The target is the ribosome maturation factor RimM from Actinomycetota.

Target sequence: MSEPLVVGRIGRPHGVRGEVTIDVRTDEPGSRFAVGATVATDPSTAGPLTVERARWHSGRLLVRFAGIGDRDAAEQLRGIWLVVDPGDIPPSADPDDFHDQELIGLAVVTADGTDVGQVSGVLHHGQDLLVVRGAGGEKLVPFVAALVPEVDVPGGRLVIDPPPGLLDES

Starting minibinder sequence: HIRLFRQRTDQDYQRVIRALRRMIRRSGGERARLLRNLLGAMQIVLRRFREAEAADDAEDEQQ

Predicted structure:
Amino acid sequence: MSEPLVVGRIGRPHGVRGEVTIDVRTDEPGSRFAVGATVATDPSTAGPLTVERARWHSGRLLVRFAGIGDRDAAEQLRGIWLVVDPGDIPPSADPDDFHDQELIGLAVVTADGTDVGQVSGVLHHGQDLLVVRGAGGEKLVPFVAALVPEVDVPGGRLVIDPPPGLLDES
Amino acid sequence: HIRLFRQRTDQDYQRVIRALRRMIRRSGGERARLLRNLLGAMQIVLRRFREAEAADDAEDEQQ
């Protein structure tokens, strides 16, 4: 049997809704802490724990585990090691990890629902930039969550939320 | 086929800003102008991200 892999350690609570910071010990945090992933613990009596929410905040991974709904419950998890058996738990898909081919052709809308155009390509040199082609020509959009809050590949669309002026031709 | 990862951390945004500055230095004309617009947008993103972090830190100090 393979020995468990350590993927992280639970840190301090964040906020009052049961989120904890995670001291990440894996090169694949997106898949290891994807929503729906189940991780074992050390001590084993503390888990397993199932991820209900995962997000990045201030360079830290924040996770809420199923059944952990407030700060007091979150504090009780502090210091617990998170482990996986690499043979028994397939990685969940990372919601932020895409092939460029999945993105090309998606309709691009703003957060308020205005059609902008479609993804016509991706530039990969130094920084991933989406190329969005619309009626006013091509625009470049950095592939960051603050500017691209939603990617819906099955629905064929991608949402952008740019600051004023990003989409202008000035 | 190339994979890309949607960036979302303070460190990521700083790396994006540095990458845009390098691209601007190697570009001219209209491309450099478009990249400067992106740089400005990313500086706003980073500022807003840090303001949200400061608000969360203040809430934690009250708890």

Every structure and outcome here is a computed prediction, and none has been confirmed by experiment.

Our first mutant carries M23Y, in the binder's first helix, and it is predicted to bind far less strongly than the running best, which for now is the starting design. The methionine only grazes the target's H125 and L129. With tyrosine there, the binder cannot be placed reliably on the target. A rigid ring may not fit where a flexible chain does, although such light contacts hardly explain so large a loss.

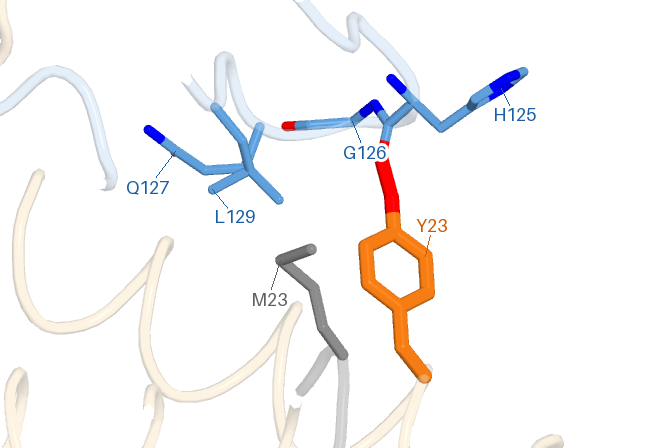
M23Y, with the old side chain in gray, the new one in orange, and target residues H125, G126, Q127 and L129 in blue. The close-ups each come from a single predicted structure, whose polar contacts are dashed; only those that persist from model to model count as bonds in the text.

As far as predicted binding goes, the next substitution, R6M, is severely detrimental. R6 sits in the loop after the binder's strand. It forms a salt bridge and a backbone hydrogen bond with the target's D96, lies against F143, V144 and A145, and hydrogen bonds to the backbone of V148 and P149. Methionine has neither the charge nor the side-chain donors for that job. The binder shifts, M6 ends up against the target's P29 and W56, and the binder's I2 and L4 lose their original backbone pairings.

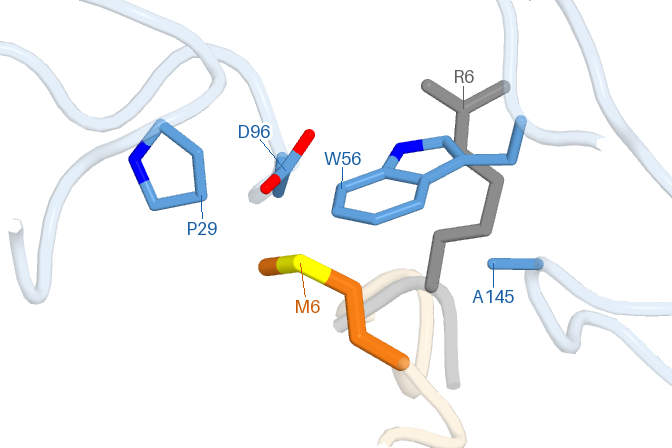
R6M, with the old binder laid onto the new pose, among target residues P29, W56, D96 and A145.

Predicted binding after F5W, in the strand itself, is sharply reduced. The phenylalanine rests against the target's D94, D96 and D97, whereas the tryptophan mutant finds no dependable placement. Both side chains are aromatic, so the larger ring system may simply be too bulky beside this acidic stretch.

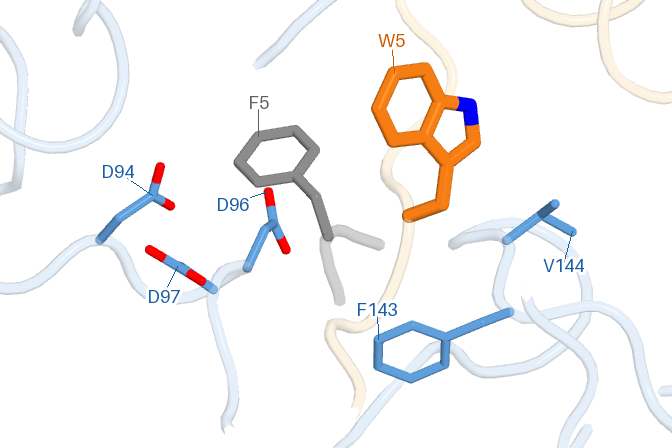
F5W, laid onto the earlier pose, with target residues D94, D96, D97, F143 and V144.

R8L yields a binder that is expected to grip the target much less firmly than the running best. Like R6 in the same binder loop, R8 forms a salt bridge with the target's D96, and it also touches A145. Leucine cannot make that bridge, and no trustworthy complex emerges. We can infer that positive charge around D96 matters.

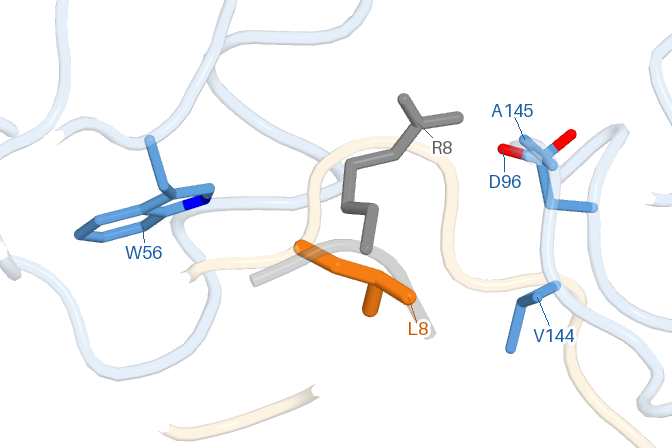
R8L, with target residues W56, D96, V144 and A145.

If we introduce F49I into the binder's second helix, binding is predicted to weaken. F49 has no consistent contact with the target. The isoleucine reaches the target's S58, while the binder's T9 loses touch with the target's W56. The ring might help support the binder's own fold, but the contacts leave the cause open.

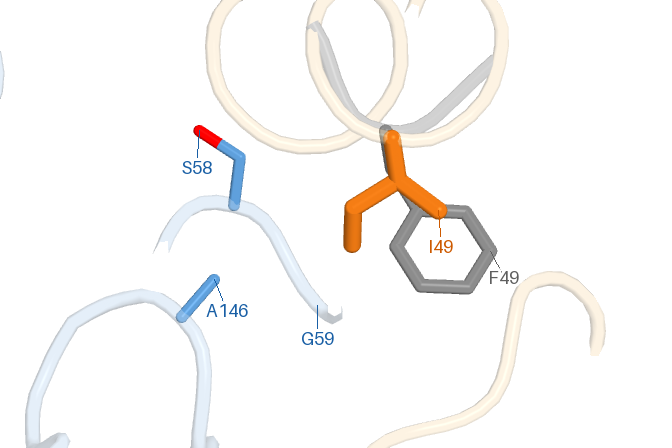
F49I, with the old binder laid onto the new pose, near target residues S58, G59 and A146.

Back in the strand, we assess the F5N mutant, and its computed binding is far weaker than that of the running best. The ring that lies along the target's D94, D96 and D97 gives way to a small polar amide, and the binder's position becomes uncertain. Together with F5W, this suggests that the site needs nonpolar surface of limited size, even though its neighbours on the target are charged.

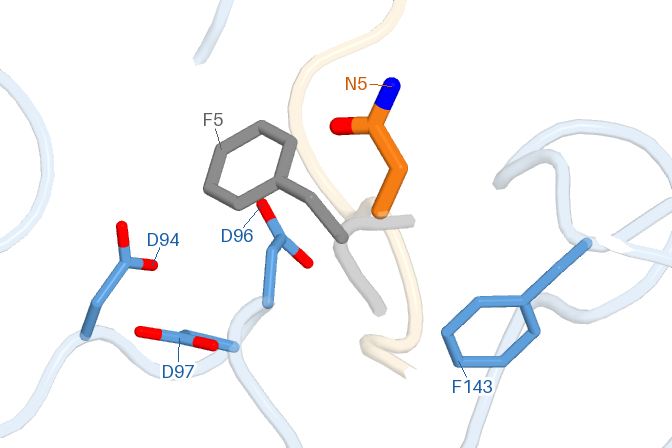
F5N, laid onto the earlier pose, with target residues D94, D96, D97 and F143.

For modelled binding, R6E is highly detrimental. Glutamate would put a negative charge beside the target's D96, and its side chain cannot donate hydrogen bonds to the backbone of V148 and P149 as arginine does. No convincing bound arrangement remains. Since a neutral and an acidic replacement both fare badly, arginine's charge and donors are probably what this site rewards.

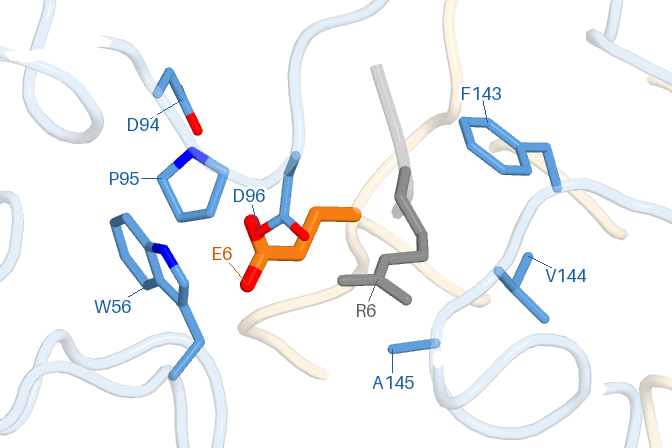
R6E, laid onto the earlier pose, with target residues including D94, D96, F143 and A145.

Binding after V45H, in the second helix, is predicted to fall steeply. The valine sits against the target's A146 and L147, a nonpolar patch well suited to a small hydrophobic side chain. Histidine is larger and more polar, and either property could explain why this mutant has no reliable placement.

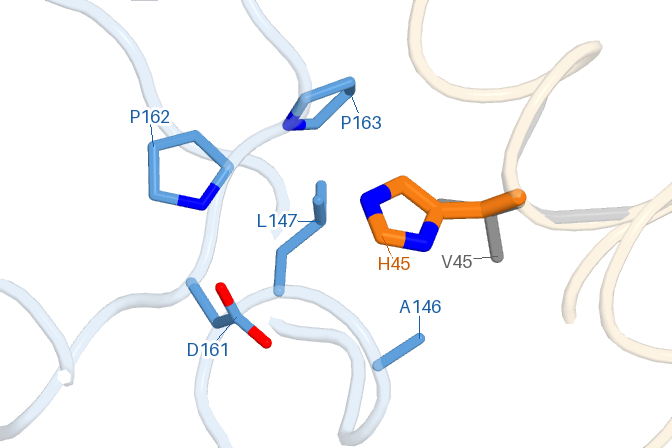
V45H, laid onto the earlier pose, with target residues A146, L147, D161, P162 and P163.

I2T, just ahead of the strand, yields a binder that is predicted to grip more firmly than the running best. Like isoleucine, threonine pairs its backbone with the target's D100 and leans on H124. Elsewhere, the binder's Q7 trades its contact with the target's V144 for a hydrogen bond to Q127, and the binder's L4 loses touch with the target's V122 and H124. A smaller, more polar residue may sit comfortably by an aspartate and a histidine, but these mixed changes give no clear cause. We carry I2T forward in the new running best.

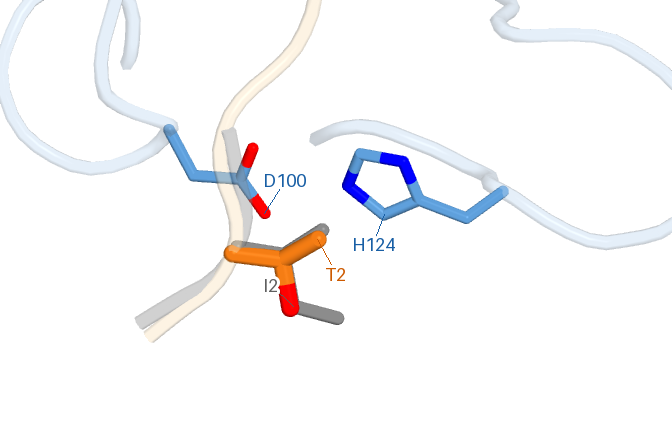
I2T, with target residues D100 and H124.

If M23L is added, binding is expected to stay about the same. In the running best, M23 touches the target's G126, while leucine only brushes H125 and Q127. This first-helix position seems to accept either aliphatic chain, in contrast to the tyrosine we saw earlier. We keep methionine.

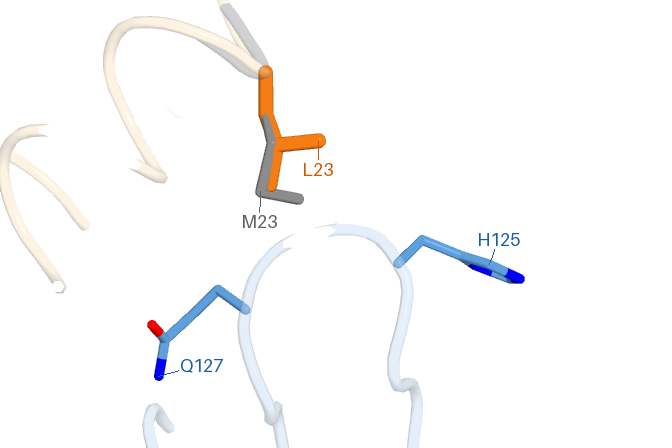
M23L, with the old binder laid onto the new pose, beside target residues H125 and Q127.

Next we assess L4W, and this mutant is predicted to bind much less strongly than the running best. L4, in the strand, pairs its backbone with the target's F98 and nestles among F98, D100, L103, D128 and F143. Tryptophan instead pairs with the target's D96 and lies among residues including V144, A145 and P149, roughly where the binder's R6 normally sits. The likely reading is that it is too big for the leucine's pocket and pulls the strand out of register.

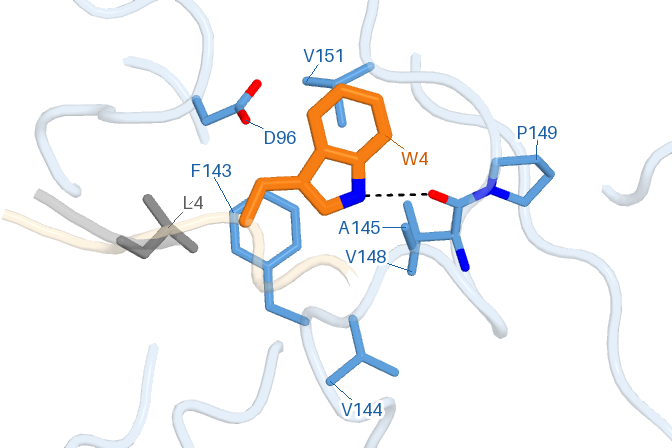
L4W, with the old binder laid onto the new pose, among target residues including D96, F143, V144, A145 and P149.

As far as computed binding goes, L34K is detrimental. L34, in the second helix, has no persistent target contact at this stage. Lysine comes just within reach of the target's E138 and E169 but forms no salt bridge. Perhaps a loose approach to acidic residues cannot repay the loss of a hydrophobic side chain, though the contacts do not settle it.

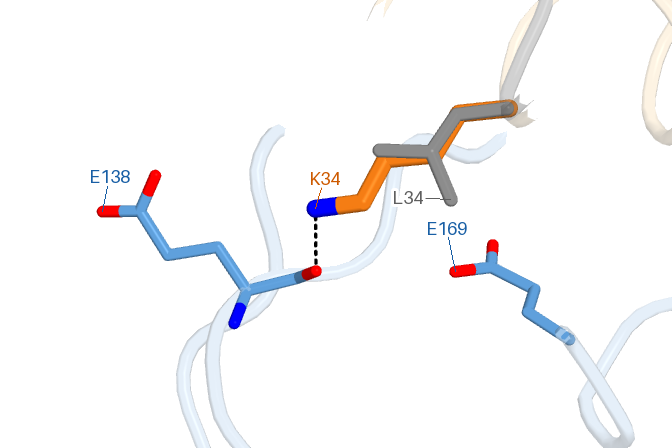
L34K, with the old binder laid onto the new pose, near target residues E138 and E169.

Predicted binding after L38A, one turn along that helix, is improved. Leucine lies against the target's L129 and L140, whereas alanine meets P142. Farther away, the binder's L4 regains the target's V122, and the binder's R8 settles against the target's D96. The binder's Q7 returns to the target's V144, giving up its hydrogen bond to Q127. A shorter side chain plausibly lets the helix and strand seat better together. L38A joins I2T in the running best.

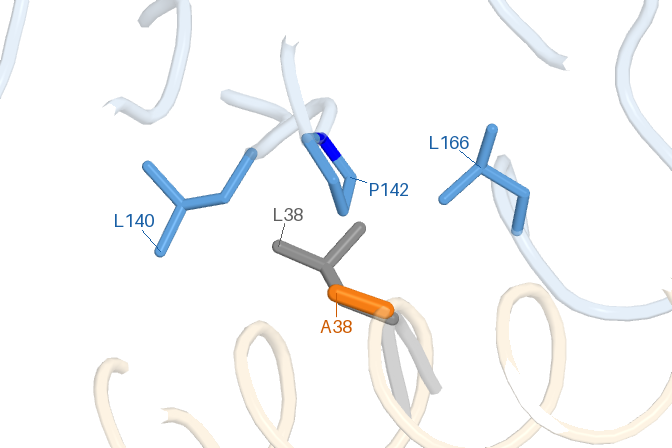
L38A, with the old binder laid onto the new pose, beside target residues L140, P142 and L166.

A41Y yields a binder whose modelled grip is far less firm than that of the running best. The alanine, also in the second helix, fits against the target's P163 and L166. Tyrosine still touches L166 and even hydrogen bonds to its backbone, but it loses P163, and the binder's R33 lets go of the target's D168, E169 and S170. The large ring probably pushes the target's tail away from the helix.

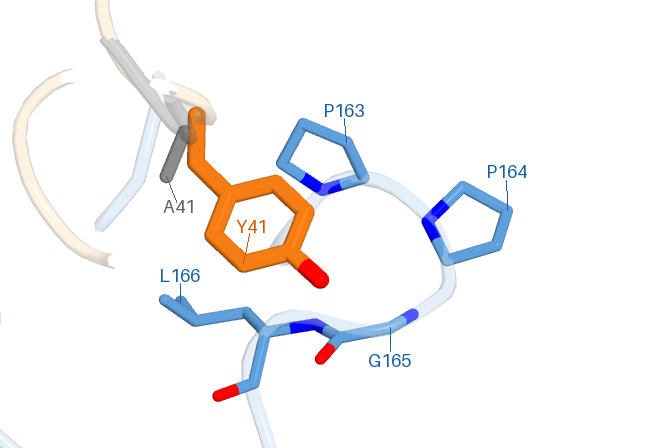
A41Y, with the old binder laid onto the new pose, beside target residues P163, P164, G165 and L166.

If T2M is introduced, predicted binding stays about where it is. In the current running best, T2 hydrogen bonds to the target's D100 and H124, besides pairing with the D100 backbone. Methionine pairs with the target's F98 instead and reaches L103, V122 and F143, in the pocket otherwise used by the binder's L4. Hydrophobic burial in a different register may make up for the lost polar contacts. Threonine stays.

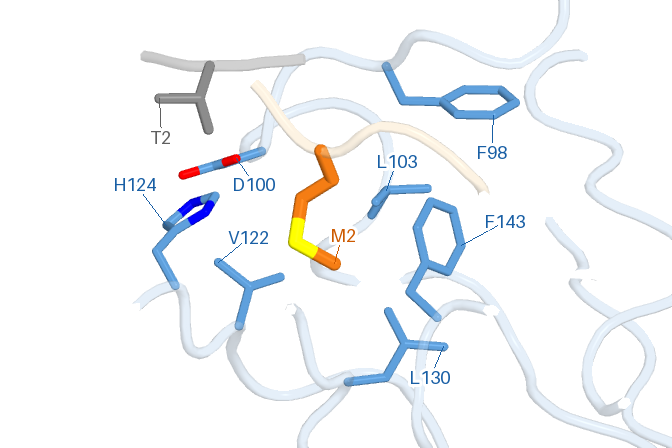
T2M, with the old binder laid onto the new pose, among target residues including F98, D100, L103, V122 and H124.

When we assess R3N, the mutant is predicted to bind about as strongly as the running best. R3, in the strand, forms a salt bridge with the target's D97 and rests on F98 and H99. Asparagine hydrogen bonds to the backbone of the target's D96, and the binder shifts so that its T2 replaces its L4 as the partner of the target's F98. A similar outcome can therefore hide a different arrangement. We keep arginine.

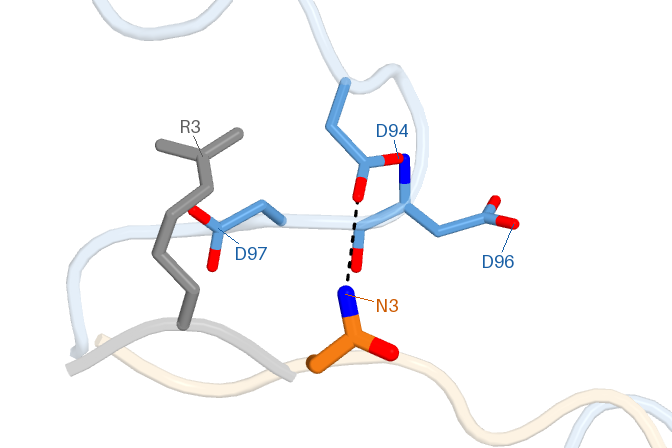
R3N, with the old binder laid onto the new pose, beside target residues D94, D96 and D97.

For expected binding, R33N is essentially neutral. From the second helix, arginine hydrogen bonds to the backbone of the target's D168 and E169 and touches S170. Asparagine keeps only the S170 contact, but the binder's L34 now meets the target's K139 and S170, which may compensate. The running best is unchanged.

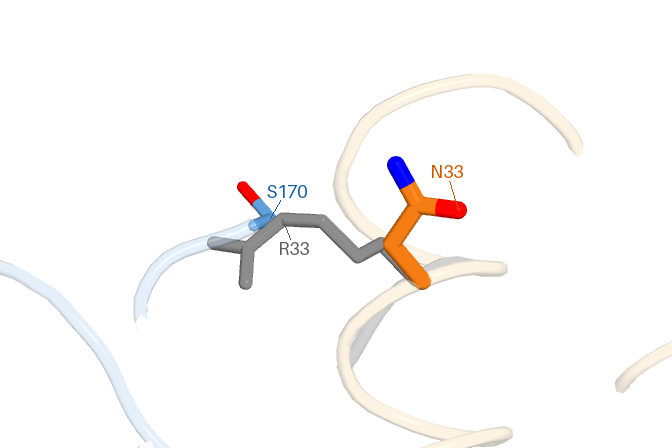
R33N, with the old binder laid onto the new pose, beside target residue S170.

Computed binding after F5L is about the same, so phenylalanine stays. Here the ring touches the target's D97, and leucine touches both D96 and D97. Although tryptophan and asparagine were tried in the starting design, the comparison suggests that this strand position needs a moderately sized hydrophobic residue, which need not be aromatic.

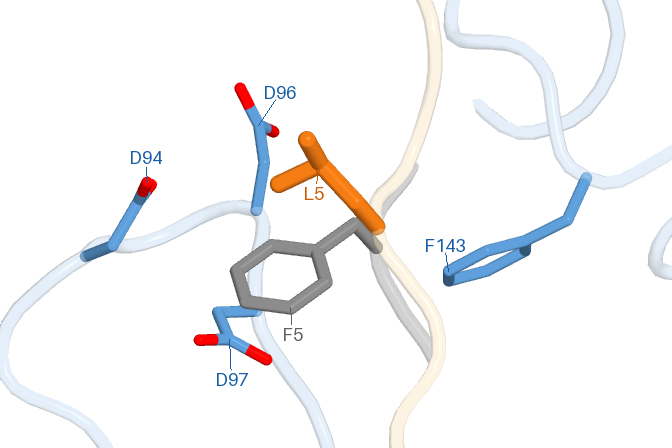
F5L, with target residues D94, D96, D97 and F143.

The best design overall thus carries I2T and L38A. It is predicted to bind far better than the starting design, and its interface is modelled with confidence.

Final sequence: HTRLFRQRTDQDYQRVIRALRRMIRRSGGERARLLRNALGAMQIVLRRFREAEAADDAEDEQQ

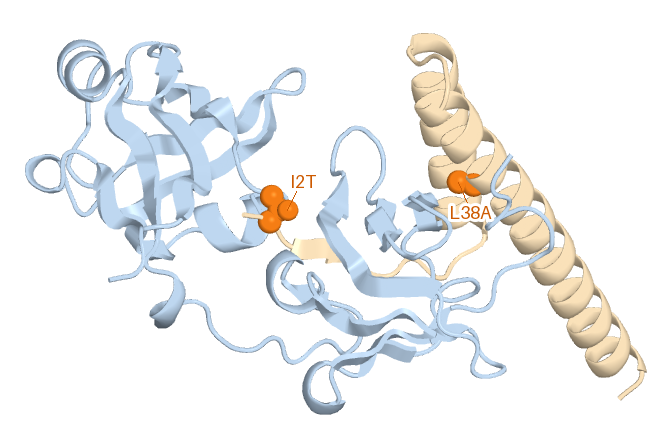
The final complex, with the target in pale blue, the binder in pale orange, and the side chains from I2T and L38A as orange spheres.

So what does RimM want from a binder? The predictions favor a short strand and flanking loops whose backbone pairs with the target's D96, F98, D100, F143 and A145. Along that stretch of the binder, they favor arginines at positions 6 and 8 to engage the target's D96, leucine at 4 for the pocket around the target's L103 and F143, and phenylalanine or leucine at 5. Threonine is preferred to isoleucine at binder position 2, while methionine there and asparagine at 3 are tolerated with a changed register.

On the binder's second helix, the predictions favor small nonpolar side chains: alanine at 38 against the target's P142, alanine at 41 against P163 and L166, and valine at 45 against A146 and L147. Binder position 33 accepts arginine or asparagine, and position 23 in the first helix accepts methionine or leucine. The changes to avoid, by these predictions, are removing arginine at 6 or 8, introducing bulkier rings at 4, 5, 23, 41 or 45, and placing asparagine at 5, lysine at 34 or isoleucine at 49.